Designing a minibinder against RanBP2

The target is the RanBD1 domain of the Drosophila melanogaster E3 SUMO-protein ligase RanBP2.

Target sequence: QFVPVIALPDIVEVVTGEENEDVLFEHRAKLLRWDKEANEWKERGLGNMKLLRDRTDPNKVRLLMRREQVHKLCCNQRLLPETKFTYATNCKAAVTWGAQDYSDEELTTALLAVRFKSQDICQQFLEAVQKAQQSIGN

Starting binder: SEELLKQFEQTLYDVIDLYLFLGLPIPEDIKKMRKGYRKNFKKMSEKEQKMVIKKLNEIYKYVEKLIDQ

Predicted structure:
């Protein structure tokens, strides 16, 4: 009969619009997150994985994904030039990478994977990400 | 049950991803809930499990309103 008390956030000014971003890549994908406790990949969502570049600051590039049908966010990650995106082991239709995870006790890293319908689409994703990474900082 | 655990996992990370999308600091209670979540959730009664999921959904809807502002 115990339910944790979770404080709601204070009101802050928020600017989140995609209308000010160029779409560098967009394809339907399945997003997975590695669950250390269960020692397995857990599905996070199915929807369009987007690579977006801010129109006013070309160094601001992010990965954005919403679960289709319910439209809840399941990925929002700023693209850093140092993040290593690699094909998943034994799967050329999937790419894995580390995302910084916020913890109040220690820095942790979430392991993410995105899986596409085909190897060709996955290659397009990886090439788009790597091209965007090369352009950041110039 | 396994179904409730899946709902909890999905809802918890939906809330986390929404906070990150909005650039808001993730509440400490949510950070703590994520740490060890499978073990802690399984210790709850089914009534408590459903109540936590309901609470997380309410939080999501509250925070989601900030997108439309």
């Amino acid at each position: 009969q115990f339910v944790p008390v979770i404080a709601l956030p204070d009101i802050v000014e928020v600017v989140t619009g995609e209308e000010n971003e160029d779409v560098l890549f967009e394809h339907r994908a399945k997003l997975l997150r590695w669950d250390k406790e269960a020692n397995e990949w857990k599905e996070r969502g199915l929807g369009n994985m987007k690579l977006l570049r801010d129109r006013t600051d070309p160094n601001k590039v992010r990965l954005l994904m919403r679960r289709e049908q319910v439209h809840k966010l399941c990925c929002n990650q700023r693209l850093l030039p140092e993040t290593k995106f690699t094909y998943a082991t034994n799967c050329k239709a999937a790419v894995t990478w580390g995302a910084q995870d916020y913890s109040d006790e220690e820095l942790t890293t979430a392991l993410l994977a995105v899986r596409f319908k085909s190897q060709d689409i996955c290659q397009q994703f990886l090439e788009a990400v790597q091209k965007a990474q090369q352009s950041i900082g110039n | 049950s396994e179904e409730l655990l899946k709902q909890f996992e999905q809802t918890l990370y939906d809330v986390i991803d929404l906070y990150l999308f909005l650039g808001l600091p993730i509440p400490e209670d949510i950070k703590k809930m994520r740490k060890g979540y499978r073990k802690n959730f399984k210790k709850m009664s089914e009534k408590e499990q459903k109540m936590v999921i309901k609470k997380l959904n309410e939080i999501y809807k509250y925070v989601e309103k900030l997108i439309d502002q």

Every structure here, and every gain or loss in binding, is a computed prediction that no experiment has checked.

We begin by changing the binder's glutamine 10 to tyrosine, glycine 36 to arginine, leucine 56 to methionine and valine 63 to tyrosine. Predicted binding stays about the same. Neither design can be placed reliably on the target, so the start remains our incumbent, the design to beat.

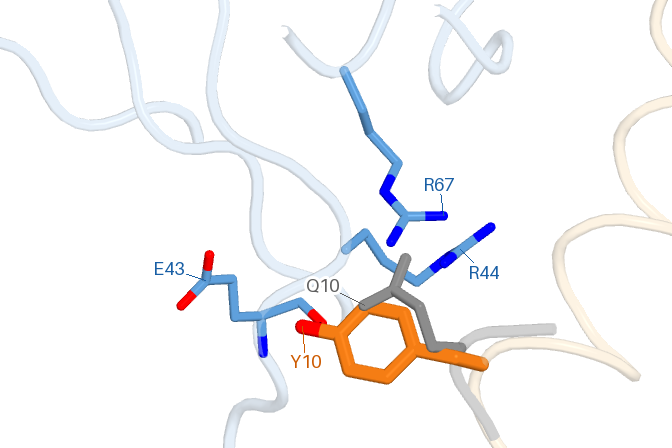
Binder glutamine 10 to tyrosine, with the old side chain gray, the new one orange, and target Glu43, Arg44 and Arg67 blue. Only one of the repeated predictions is pictured each time, with dashes for its possible hydrogen bonds; the description keeps to bonds found in a majority of the models.

Next comes isoleucine 30 to methionine, in helix 2. It is expected to make little difference. The side chain stays hydrophobic, the binding mode stays uncertain, and we keep the incumbent.

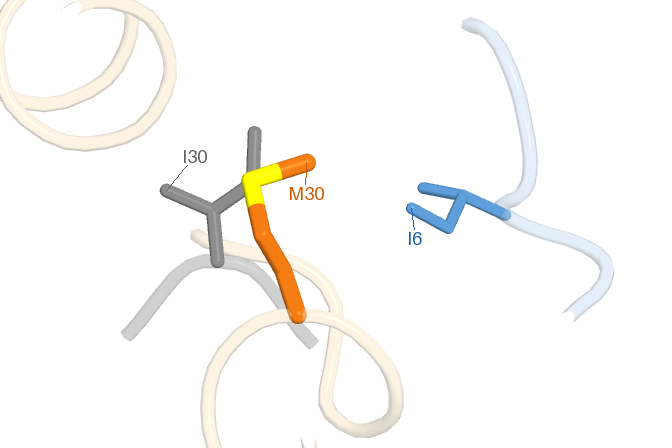
Binder isoleucine 30 to methionine, with target Ile6.

Now take phenylalanine 21 to tyrosine, arginine 34 to alanine, tyrosine 37 to arginine and isoleucine 59 to valine. This candidate is predicted to impair binding and is dropped. We have no trustworthy contacts to tell us why.

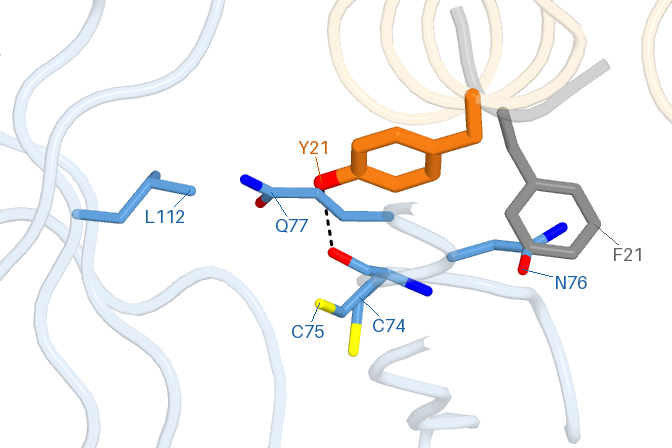
Binder phenylalanine 21 to tyrosine, the old binder overlaid on the new pose, with target Cys74, Cys75, Asn76 and Gln77.

Another candidate combines glutamine 10 to glutamate, tyrosine 37 to histidine and isoleucine 67 to serine. It is expected neither to help nor to hurt. These replacements, in helix 1, a loop and helix 4, leave the placement unresolved, and none is kept.

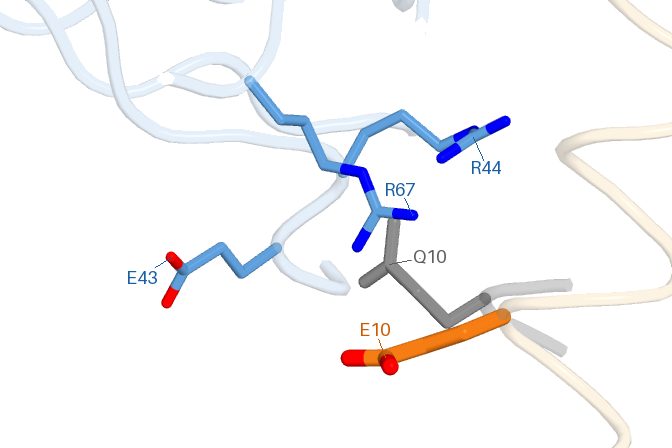
Binder glutamine 10 to glutamate, with target Glu43, Arg44 and Arg67.

Consider tyrosine 13 to phenylalanine, in helix 1. This is predicted to improve binding and gives us a new incumbent. A credible pose emerges, with the ring grazing target Arg33, Asp35 and Arg44. Only a hydroxyl has gone, so perhaps that polar group is awkward to accommodate here.

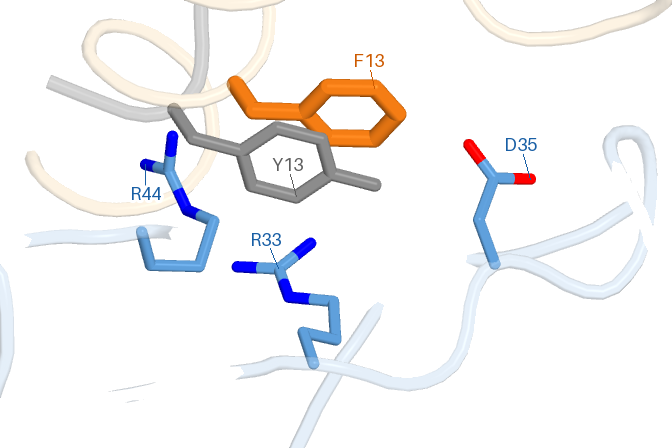
Binder tyrosine 13 to phenylalanine, with target Arg33, Asp35 and Arg44.

To that we add leucine 20 to methionine, glycine 36 to asparagine and asparagine 40 to valine. The set is expected to hurt, and we discard it. In the incumbent, Leu20 rests against target Gln100 and Asp101, and the Gly36 backbone hydrogen-bonds to target Glu37. The candidate has no dependable pose, and we cannot single out a cause.

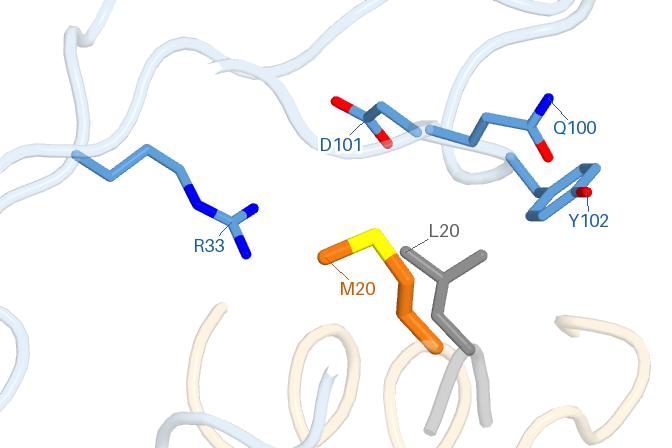
Binder leucine 20 to methionine, with target Arg33, Gln100, Asp101 and Tyr102.

What about phenylalanine 21 to tyrosine, lysine 43 to serine and lysine 55 to tyrosine? Together they are predicted to improve binding, and all carry forward. The pose shifts: the ring at 21, which lay along target Leu73 through Asn76, now leans on Asn76, while binder Phe13 settles against target Arg33. Binder Asp14 and Asp17 lose salt bridges to target Lys72 and Arg33, respectively. The new Ser43 and Tyr55 make no lasting contact, so Tyr21 is a plausible contributor, though it also appeared in an earlier losing set.

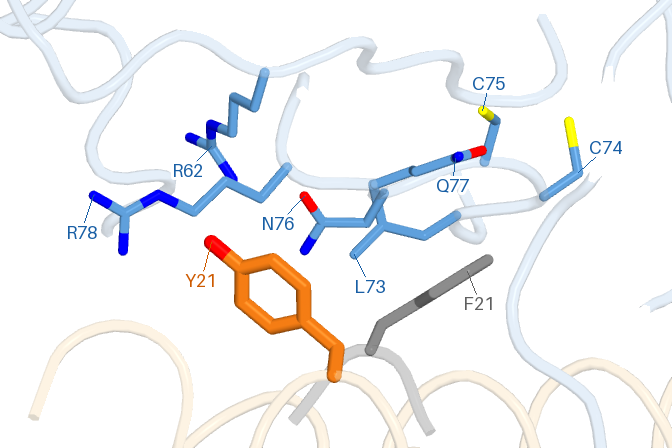
Binder phenylalanine 21 to tyrosine, with target Arg62 and Leu73 through Arg78.

The next candidate carries lysine 6 to valine, leucine 24 to glutamate, isoleucine 67 to valine and aspartate 68 to asparagine. It is expected to help and becomes the incumbent. Binder positions 6 and 24 stay off the interface. In helix 4, position 67 still brushes target Asn76 but leaves Leu73, and position 68 moves from target Val15 to Thr16. These small changes do not clearly explain the gain.

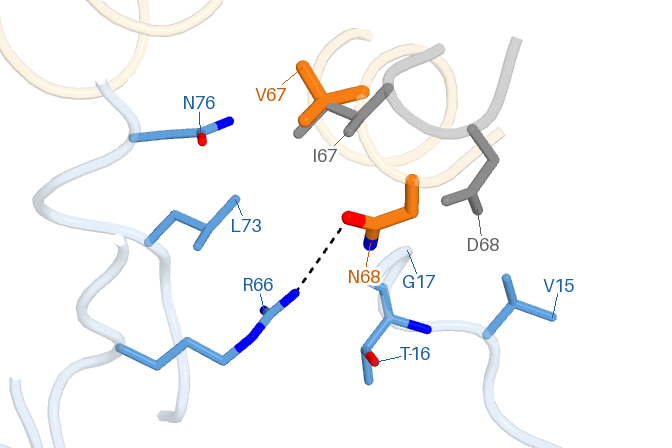
Binder aspartate 68 to asparagine and isoleucine 67 to valine, with target Val15, Thr16, Leu73 and Asn76.

We turn to aspartate 17 to glutamine, leucine 18 to isoleucine and arginine 38 to tyrosine. These are predicted to improve binding slightly, and we keep them. Binder Asp17 paired with target Arg44 but sat near the negative Asp101. Neutral glutamine hydrogen-bonds to that aspartate and the target's Gln100 backbone, plausibly relieving repulsion. Binder Ile18 sits more firmly against target Leu73. Position 38 loses its salt bridge to target Asp35, while binder Glu9 gains bridges to target Arg33 and Arg44.

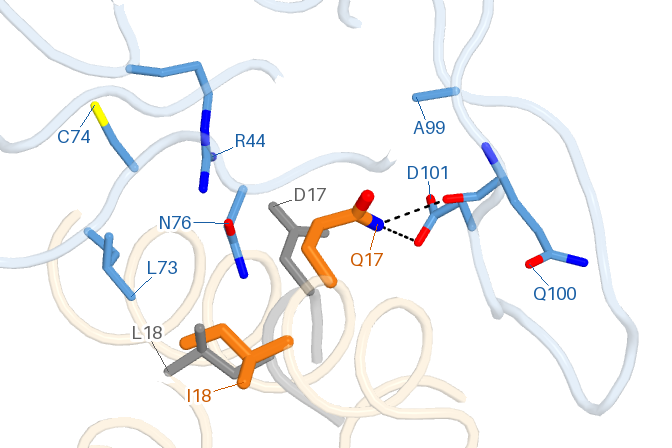
Binder aspartate 17 to glutamine and leucine 18 to isoleucine, with target Arg44, Leu73, Gln100 and Asp101.

Where a loop enters helix 3, we change tyrosine 37 to arginine, tyrosine 38 to arginine and lysine 39 to glutamate. This is expected to help, and it takes over as incumbent. Binder Tyr38 only skimmed target Glu37, whereas arginine forms salt bridges with both Asp35 and Glu37. Binder positions 37 and 39 hold no steady contact, and Glu9 loses its bridges. Charge pairing may contribute, but this candidate does not isolate it.

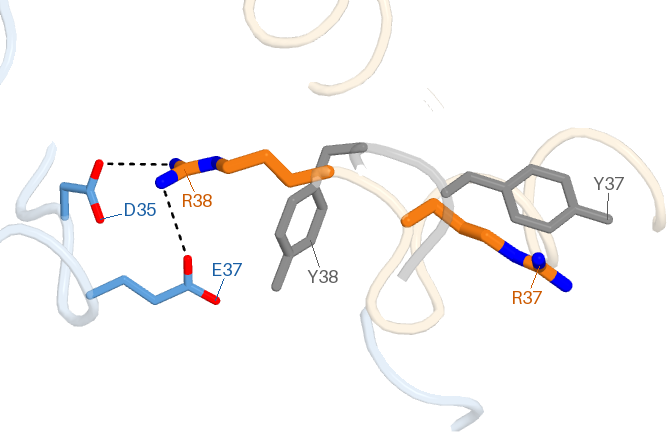
Binder tyrosines 37 and 38 to arginine, with target Asp35 and Glu37.

Now we try tyrosine 21 to glutamine, lysine 31 to valine and arginine 34 to tyrosine. The combination is predicted to impair binding severely, and the incumbent stays. Its Tyr21 by now lies against target Arg62 and Asn76 through Arg78, its Lys31 against target Tyr102, and its Arg34 along target Asp101 through Asp104. With all three replaced, the pose becomes uncertain, perhaps because separate footholds go at once.

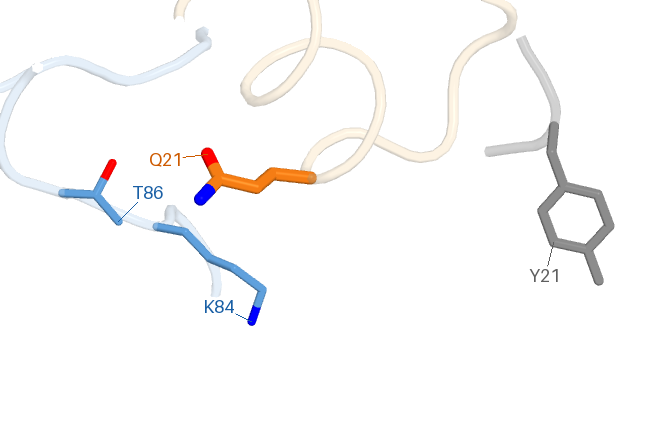
Binder tyrosine 21 to glutamine, the old binder overlaid on the new pose, with target Lys84 and Thr86.

Then comes tyrosine 21 to tryptophan, alone. It is expected to hurt badly and is rejected. The larger ring meets target Cys75 and Asn76, hydrogen-bonding to the latter's backbone, but gives up Arg62, Gln77 and Arg78. Farther away, binder Arg34 loses its backbone hydrogen bonds to target Ser103 and Asp104. We can infer that tryptophan fits this patch poorly and unsettles other parts of the interface.

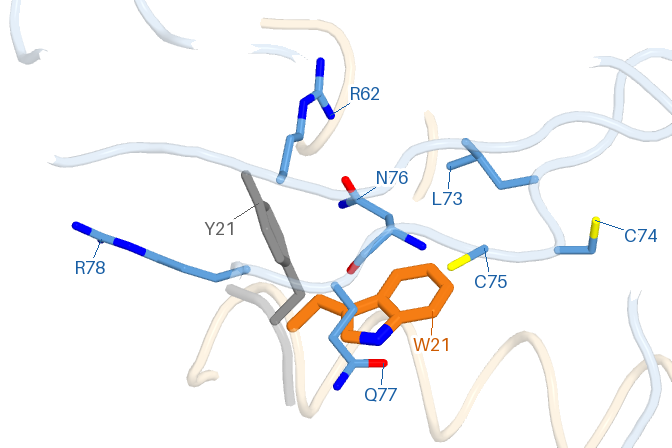
Binder tyrosine 21 to tryptophan, with target Arg62 and Leu73 through Arg78.

In the loop, we change arginine 38 to histidine. This is predicted to improve binding slightly, and it is retained. The salt bridges to target Asp35 and Glu37 disappear, but binder Glu9 regains target Arg33 and Arg44, and the binder's Gln10 backbone hydrogen-bonds to target Arg44. Those gains may offset the loss, and the bridges from position 38 appear dispensable.

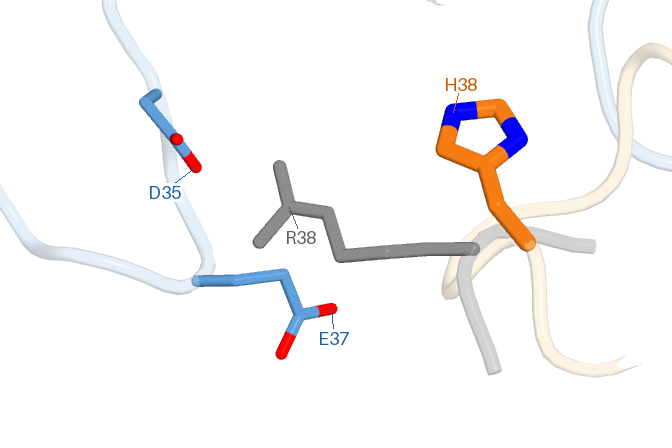
Binder arginine 38 to histidine, with target Asp35 and Glu37.

Our next candidate has phenylalanine 13 to tyrosine, leucine 20 to isoleucine, arginine 34 to alanine and glycine 36 to asparagine. It is expected to hurt greatly, so we set it aside. The ring at 13 loses target Ala110, alanine cannot keep the salt bridge to target Asp101, and binder Glu9 and Arg37 lose their bridges too. Binder positions 20 and 36 keep their partners, which turns suspicion toward 13 and 34.

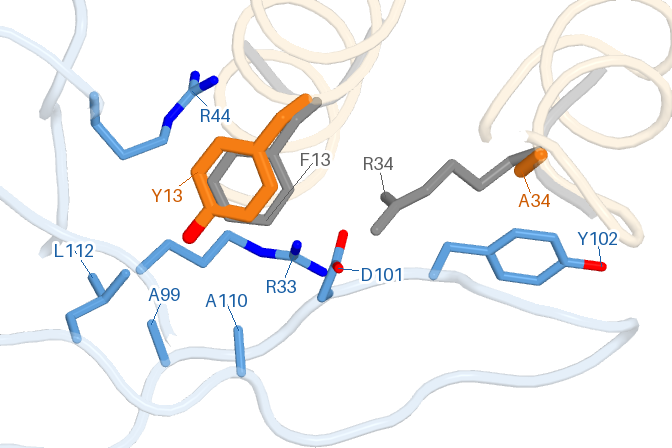
Binder phenylalanine 13 to tyrosine and arginine 34 to alanine, with target Arg33, Arg44, Asp101, Tyr102 and Ala110.

Take isoleucine 18 to leucine, arginine 34 to alanine and valine 52 to alanine. These are predicted to impair binding slightly and are not adopted. Binder position 18 moves from target Leu73 to Asn76, and 52 stays out of contact. Binder Ala34 keeps a backbone hydrogen bond with target Asp104 but loses Asp101 through Ser103. The small cost suggests that losing this arginine does not alone explain the previous large drop, perhaps because it also removes repulsion from target Arg33.

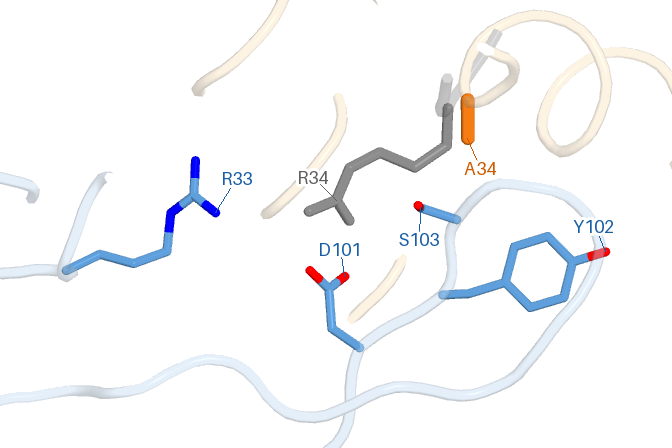
Binder arginine 34 to alanine, with target Arg33, Asp101, Tyr102 and Ser103.

Now consider phenylalanine 13 to tyrosine, arginine 34 to lysine and asparagine 68 to aspartate. This candidate is predicted to impair binding sharply, and the incumbent holds. Its Asn68 hydrogen-bonds to target Arg66 and the Val15 and Gly17 backbones, whereas the candidate cannot be placed with confidence. Aspartate lacks asparagine's side-chain donor, and tyrosine at 13 is again suspect, but we cannot separate the three effects.

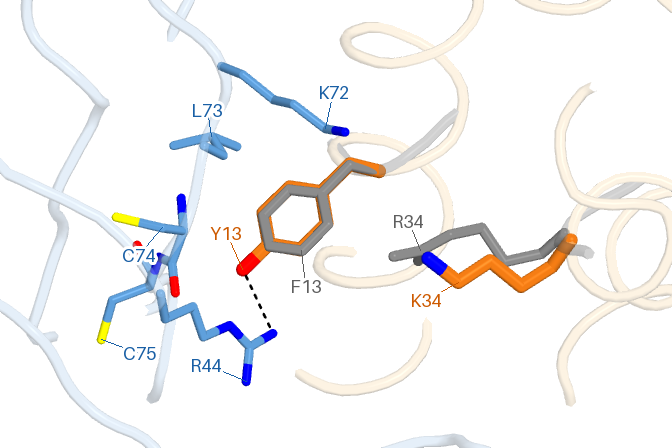
Binder phenylalanine 13 to tyrosine and arginine 34 to lysine, the old binder overlaid on the new pose, with target Arg44 and Lys72 through Cys75.

We move to aspartate 14 to tyrosine, glutamine 17 to serine and arginine 37 to asparagine. They are expected to hurt severely, and none is kept. In the incumbent, Asp14 pairs with target Arg44 and Arg67, and Arg37 with target Glu37. Both charges vanish, and serine may be too short to reach target Gln100 and Asp101, which together could explain why no reliable pose remains.

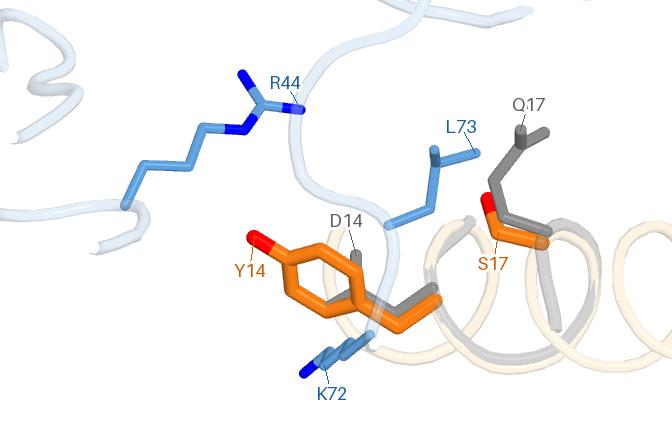
Binder aspartate 14 to tyrosine and glutamine 17 to serine, the old binder overlaid on the new pose, with target Arg44, Lys72 and Leu73.

The best design overall is therefore the incumbent that acquired His38. It has a confidently modelled interface and is predicted to bind far better than the start.

Final binder: SEELLVQFEQTLFDVIQIYLYLGEPIPEDIKKMRKGRHENFKSMSEKEQKMVIKYLNEIYKYVEKLVNQ

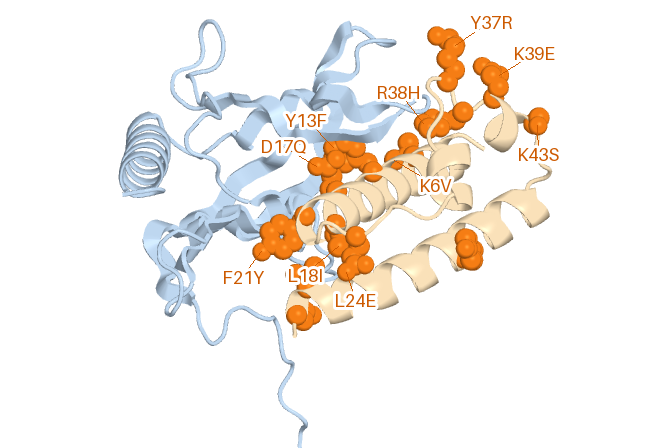
The final complex, with the target pale blue, the binder pale orange and side chains that differ from the start as orange spheres.

So what does this target want? The predictions favor an interface carried by binder helix 1, and the cleanest evidence concerns two rings: phenylalanine at 13, against target Arg33, Arg44, Asp101 and Ala110, and tyrosine at 21, against target Arg62 and Asn76 through Arg78. Less directly, they favor acids at binder positions 9 and 14 facing the target's arginines, a neutral amide at 17 beside target Asp101, and aliphatic side chains at 18 and 20.

The modelled support comes from the binder's loop, where Arg34, Lys35 and Arg37 meet target acids, and from helix 4, where binder Tyr60 rests on target Lys72 and Leu73, and binder Glu64 and Asn68 engage target Arg66. The predictions argue against tyrosine at 13, tryptophan at 21, and stripping the polar contacts from 14, 17 and 37 together. They do not demand every possible salt bridge: at binder position 38, they slightly favor a histidine that makes none.